The target is an XRE family transcriptional regulator from Lacticaseibacillus.

Target sequence: MIDAAPKMILLRGLQMDNYDKARKVLQSMALSKIAQETGISIGQIWHYRDRYEGIQKAPPAYVERIASLYRKKRV

Starting antibody Fv: VH: EVKLVESGGGLVKPGGSLKLSCAASGFTLSSYDISWVRQTADKRLEWVASITHGGFPLYSGSVKGRFTISRDIARNILYLQMSSLRSEDTAMYYCARQDNSTFTYDYWGQGTLVTVSA VL: DVVVTQTPLSLPVSLGDQASISCRSSQSLDYSDDDPLLEWYLQKPGQSPKLLIYKVSNRASGVPDRFSGSGSGTDFTLKISRVEAEDLGVYYCFQQTQGPPTFGGGTKLEIK

Every structure and binding outcome here is a computed prediction, and none comes from measurement.

The first candidate carries L:T97E and L:P100S and scores far below the starting design. (H: and L: mark the antibody's heavy and light chains, target residues have no prefix, and each chain is numbered sequentially.) In the starting CDR-L3, L:Thr97 grazes Leu31 and Arg49, while L:Pro100 rests on Trp46. The variant cannot be placed reliably, perhaps because serine lacks proline's rigid nonpolar ring, though the new charge may also matter.

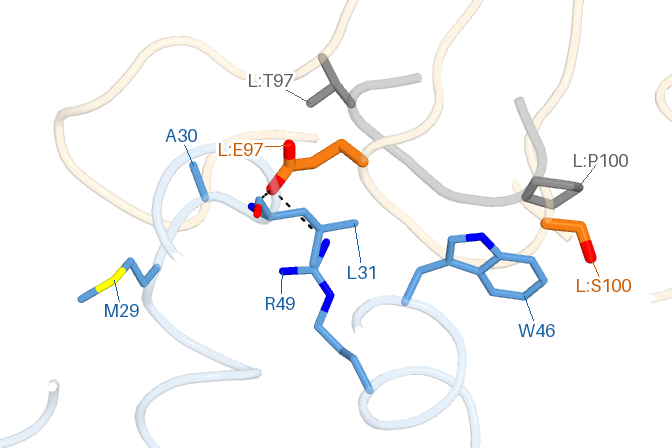
L:T97E and L:P100S near Leu31, Trp46 and Arg49, with old side chains gray, new ones orange and target residues blue. In every panel, a dashed line is a polar contact in that particular model; the text follows the consensus of the predictions, so the two can differ.

Combining H:G54E, H:Q98Y and H:N100R gives a better predicted binder, which becomes the incumbent. H:Gly54 and H:Asn100 have no steady partners, and H:Gln98 only brushes Ile42. After substitution, H:Glu54 forms a salt bridge with Arg65, H:Tyr98 lies against the hydrophobic Ile42, and H:Arg100 reaches Ser41. Each larger side chain finds a contact, so none can be given sole credit.

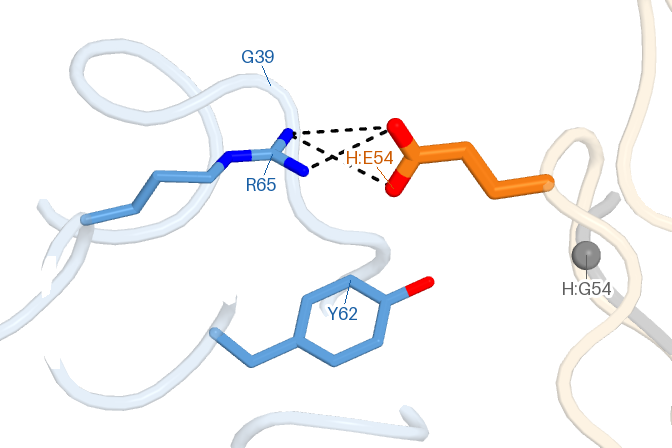
H:G54E with Gly39, Tyr62 and Arg65.

H:H53R, H:L58V and L:Y31W together are strongly disfavored by the calculation. In the incumbent, H:His53 hydrogen-bonds to Ser41 and the Gly39 backbone, and H:Leu58 covers Gly43, Gln44 and His47. L:Tyr31 bonds to the backbone of Leu26 and Gln27 while leaning on Met29 and Ala30. Reshaping all three leaves no trustworthy pose from which to assign a cause.

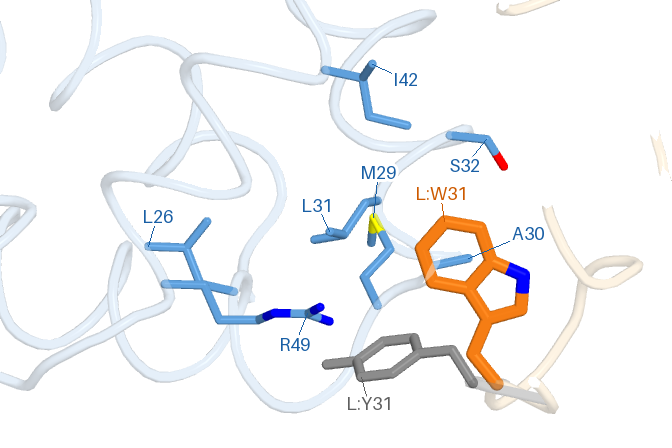
L:Y31W with Leu26, Met29, Ala30 and Arg49.

A candidate with H:L58S, H:F103H and L:T97Y is a much poorer predicted binder. It makes two nonpolar contact residues polar: H:Leu58, and H:Phe103, which nestles against Ser32, Ala35, Gln36 and Ile42. Lost hydrophobic packing could explain why no dependable complex emerges, as could the added bulk at L:97.

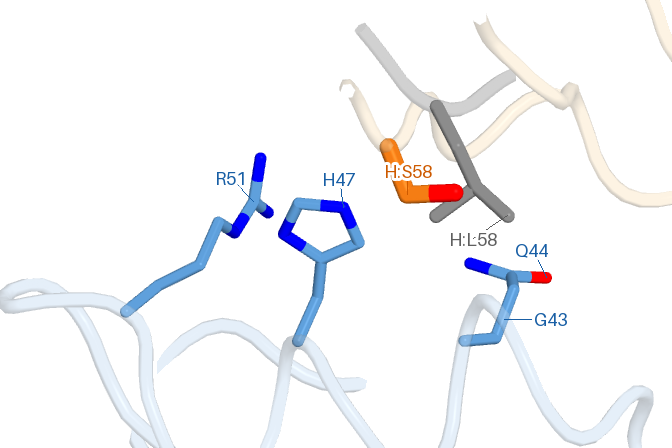
H:L58S with Gly43, Gln44 and His47.

Pairing H:F103P with L:K55I scores far below the incumbent, and the binding mode is unresolved. L:Lys55 has no lasting target contact, so suspicion falls on the proline, which removes the aromatic ring beside Ala35 and Ile42 and may distort CDR-H3.

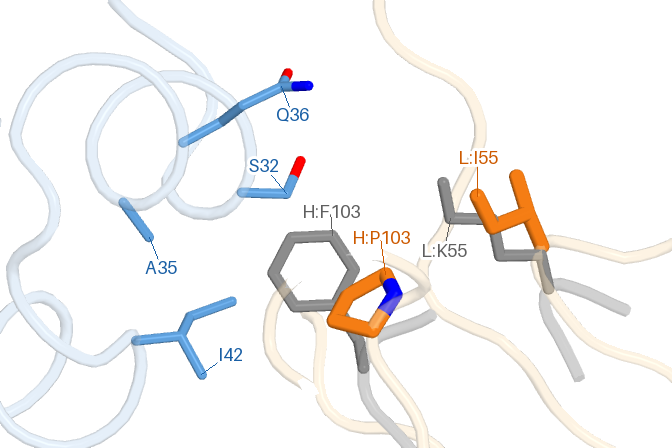
H:F103P and L:K55I, shown with Ser32, Ala35, Gln36 and Ile42.

The calculation disfavors the combination of H:H53F, L:D30S and L:D34E. Phenylalanine lacks histidine's ring nitrogens, and the hydrogen bonds to Gly39 and Ser41 give way to a faint touch. L:Glu34 keeps the aspartate's contact with Ala30 but loses Lys33, while L:30 stays unengaged. H:Glu54 also trades its Arg65 salt bridge for a hydrogen bond to Tyr62, so the cost may be spread over several sites.

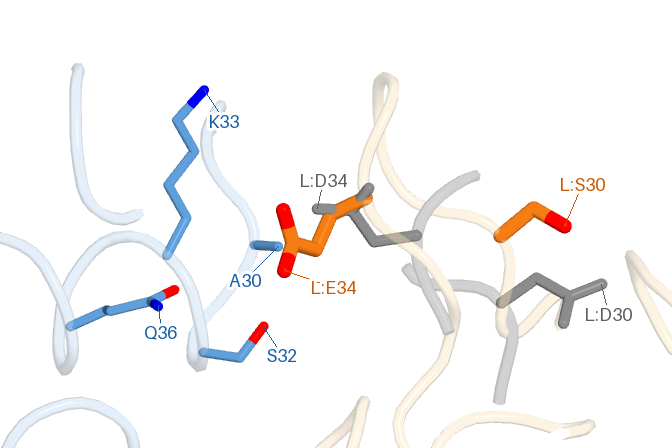
L:D34E and L:D30S with Ala30, Ser32 and Lys33.

With H:T52V and L:S32N, the candidate is a poorer predicted binder. Valine meets Ser41 as threonine does, and L:Asn32 replaces a glancing contact at Ala30 with a hydrogen bond to the Ser28 backbone. H:Glu54 also engages Tyr62. These apparent gains leave the decline unexplained.

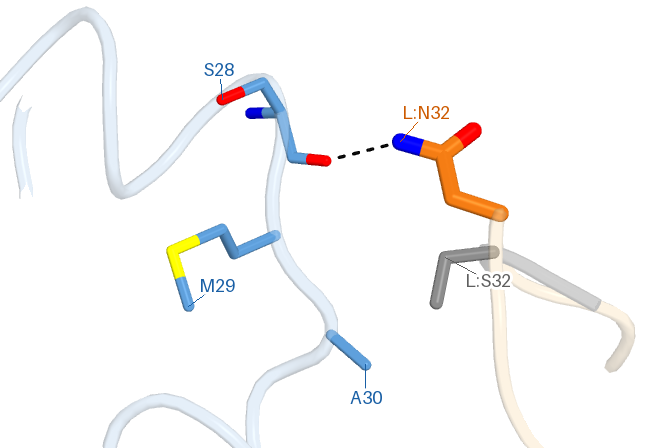
L:S32N with Ser28, Met29 and Ala30.

H:H53Y, joined by the reversions H:E54G and H:Y98Q, scores far below the incumbent. H:Tyr53 retains the bond to the Gly39 backbone but merely rests against Ser41. The reversions remove the Arg65 salt bridge and most of the contact between H:98 and Ile42. All three losses plausibly contribute.

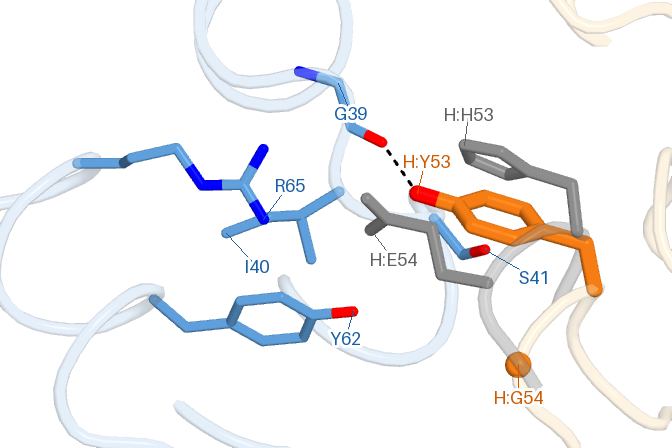
H:H53Y and H:E54G with Gly39, Ser41, Tyr62 and Arg65.

The pair H:F56I and L:Y31Q is favored by the calculation, and both substitutions pass into the new incumbent. H:Ile56 keeps phenylalanine's contact with Gln44 and exchanges Tyr48 for Tyr62, which H:Glu54 now also touches and hydrogen-bonds. L:Gln31 gives up tyrosine's contacts with Leu26, Gln27 and Met29, stays on Ala30, and bonds to Ser32 and the Leu31 backbone. A flexible amide that both donates and accepts hydrogen bonds may suit the start of this helix, although its effect cannot be separated from the isoleucine's.

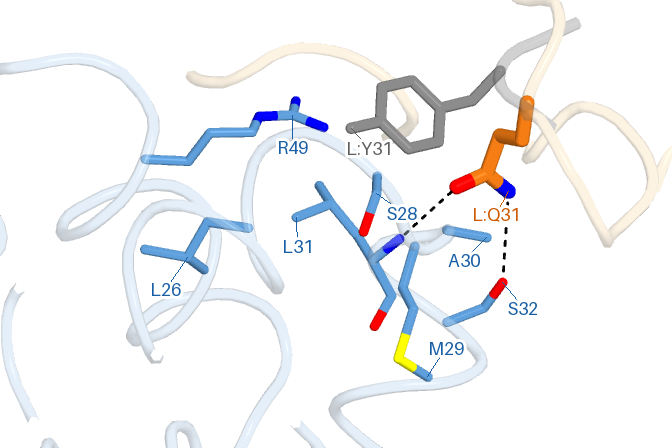
L:Y31Q with Leu26, Ala30, Leu31 and Ser32.

A candidate bearing H:R100K and L:S32A scores about level with the new incumbent and is not adopted. H:Arg100 by now only skims Gly39 and Ser41, and lysine finds no steady partner. Alanine loses the hydrogen bond from L:Ser32 to the Ser28 backbone. Both interactions therefore seem to contribute little.

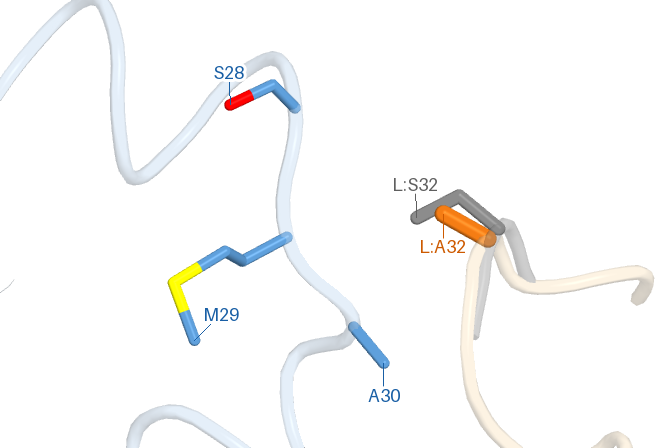
L:S32A with Ser28, Met29 and Ala30.

Introducing H:L58T, L:D34R and L:G99Q makes a much poorer predicted binder, with no reliable placement. In the incumbent, L:Asp34 bonds to Ser32 and lies against Lys33, whose positive charge could repel an arginine. L:Gly99 bonds to Asp50 through its backbone, in a turn that may leave little room for a side chain. Threonine also offers less nonpolar surface than H:Leu58.

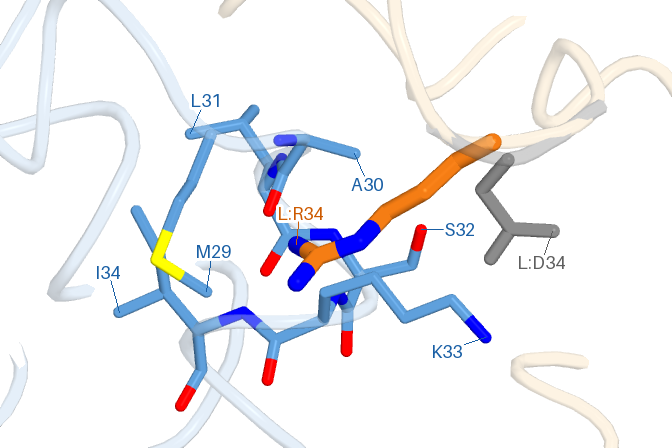
L:D34R laid onto the incumbent's pose, with Ala30, Ser32 and Lys33.

The set H:E54Y, L:D34P and L:G99F is heavily disfavored. Tyrosine cannot reproduce the salt bridge to Arg65, proline's side chain cannot hydrogen-bond to Ser32, and phenylalanine may crowd the approach to Asp50. These are inferences from the old contacts, since the new complex is too uncertain to interpret.

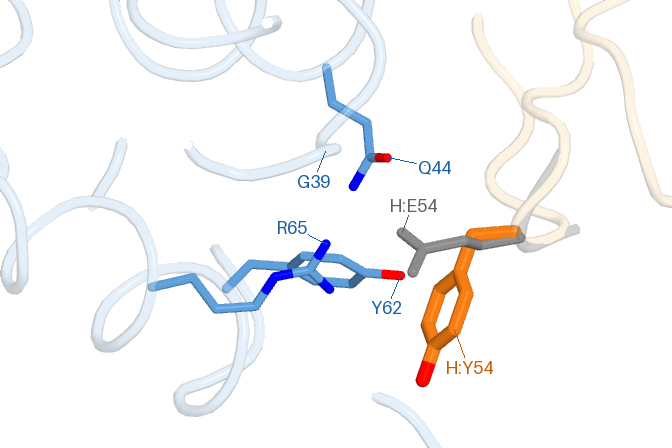
H:E54Y superimposed on the incumbent's pose, with Gln44, Tyr62 and Arg65.

The reversion L:Q31Y together with L:P100I scores far below the incumbent. Tyrosine regains the backbone of Leu26 and Gln27 at the expense of glutamine's bonds to Leu31 and Ser32, and neighboring CDR-L1 bonds to Ser28 and Ala30 disappear. L:Ile100 scarcely reaches Trp46, suggesting that proline's shape matters beyond its hydrophobicity. A new bond from L:Gln98 to Arg49 does not compensate.

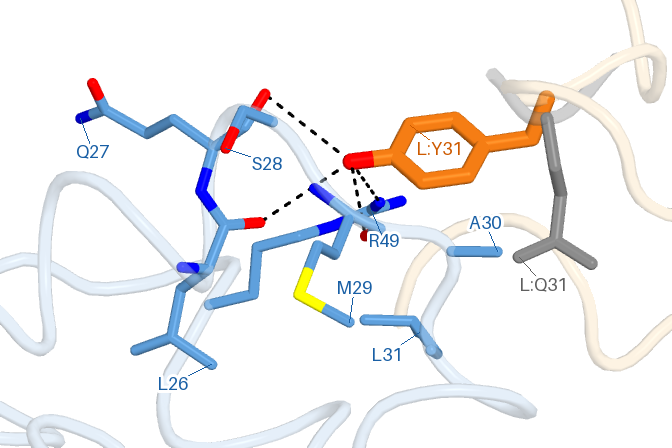
L:Q31Y with Leu26, Gln27, Met29, Leu31 and Arg49.

H:L58E with L:Q31W yields a much poorer predicted binder. Glutamate hydrogen-bonds to Gln44 and His47 in place of leucine's packing, while tryptophan leaves the stretch from Ala30 to Ser32 for Arg49. The antibody shifts on the target, and the bonds from H:His53 to Ser41 and from L:Asp33 to the Ala30 backbone are lost. The new polar contacts apparently cannot offset the disturbed fit.

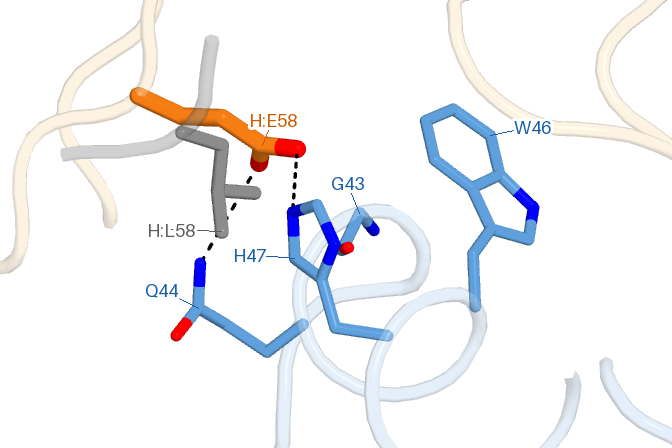
H:L58E with Gly43, Gln44, Trp46 and His47.

The calculation strongly disfavors H:L58K, H:R100K and H:F103A in combination, and finds no convincing pose. H:R100K has already appeared in a candidate without evident cost. The likelier causes are therefore the charge replacing H:Leu58 and the gap left by H:Phe103 beside Ser32, Ala35 and Ile42.

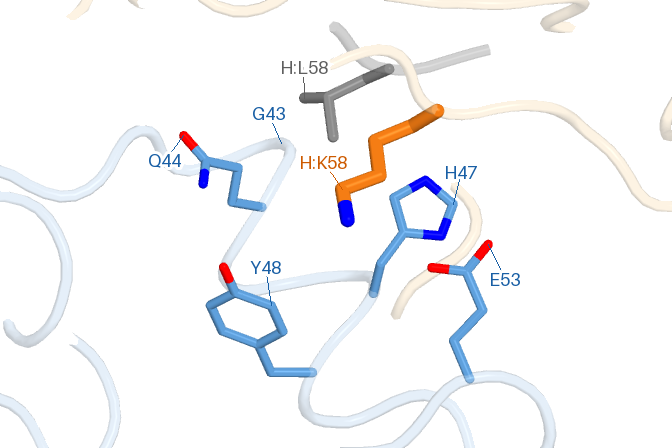
H:L58K with Gly43, Gln44, His47 and Glu53.

A candidate carrying H:L58F, L:D33N and L:P100Y scores far below the incumbent. H:Phe58 keeps Gly43 but exchanges Gln44 and His47 for Trp46, while L:Tyr100 engages His47 instead of proline's partner, Trp46. Framework residue H:Trp47 also loses Trp46, and L:Gly99 loses Asp50, as though the larger rings crowd this region. L:Asn33 lacks the aspartate's bond to the Ala30 backbone and only grazes Lys33.

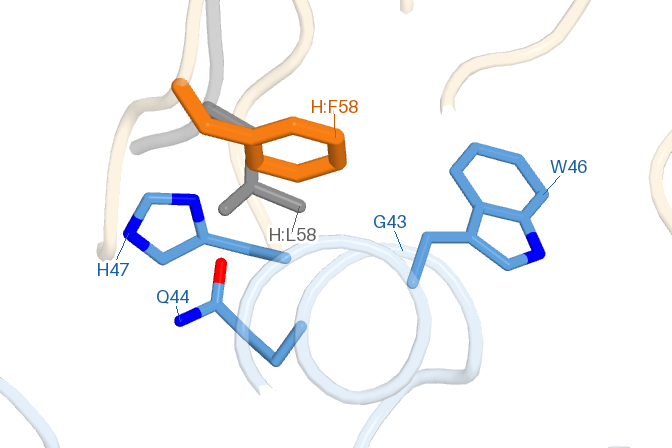
H:L58F with Gly43, Gln44, Trp46 and His47.

The best design overall is the ninth candidate, which carries H:G54E, H:F56I, H:Q98Y, H:N100R and L:Y31Q. It is a far better predicted binder than the starting antibody, and its interface is modelled with confidence.

Final sequence: VH: EVKLVESGGGLVKPGGSLKLSCAASGFTLSSYDISWVRQTADKRLEWVASITHEGIPLYSGSVKGRFTISRDIARNILYLQMSSLRSEDTAMYYCARYDRSTFTYDYWGQGTLVTVSA VL: DVVVTQTPLSLPVSLGDQASISCRSSQSLDQSDDDPLLEWYLQKPGQSPKLLIYKVSNRASGVPDRFSGSGSGTDFTLKISRVEAEDLGVYYCFQQTQGPPTFGGGTKLEIK

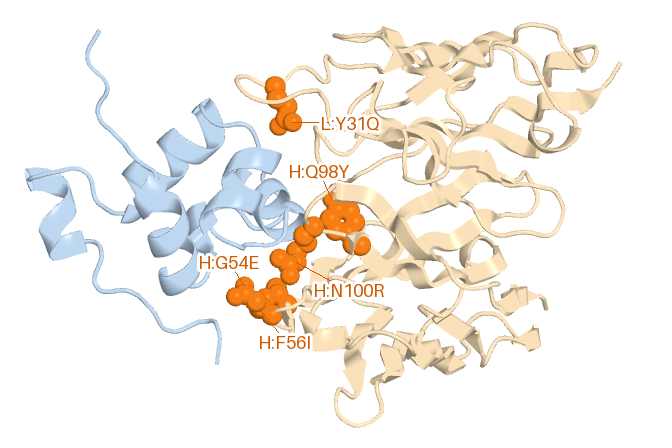
The whole final complex, with the target pale blue, the binder pale orange and side chains that differ from the start as orange spheres.

For this target, the predictions favor closely fitted nonpolar contacts: H:Phe103 and H:Tyr98 on Ile42, H:Leu58 across Gly43, Gln44 and His47, H:Ile56 against Gln44 and Tyr62, and H:Trp47, L:Pro100 and L:Pro101 around Trp46. Alongside these they favor specific polar partners, with H:Asp33 and H:His53 bonding to Ser41, an acid at H:54 pairing with Arg65, and L:Gln31, L:Asp33 and L:Asp34 bonding along Ala30 to Ser32. Glycine at L:99 offers its backbone to Asp50, while H:100 and L:32 appear to tolerate some modest changes.

Disfavored candidates replace H:Leu58, H:His53, H:Phe103 or L:Asp34, remove the acid at H:54, alter the L:Gly99–Pro100 turn, or put a large aromatic in place of L:Gln31. Because the substitutions come in groups, each preference remains an inference. Overall, the calculation favors adding contacts from underused positions while preserving the packing around Ile42 and Trp46.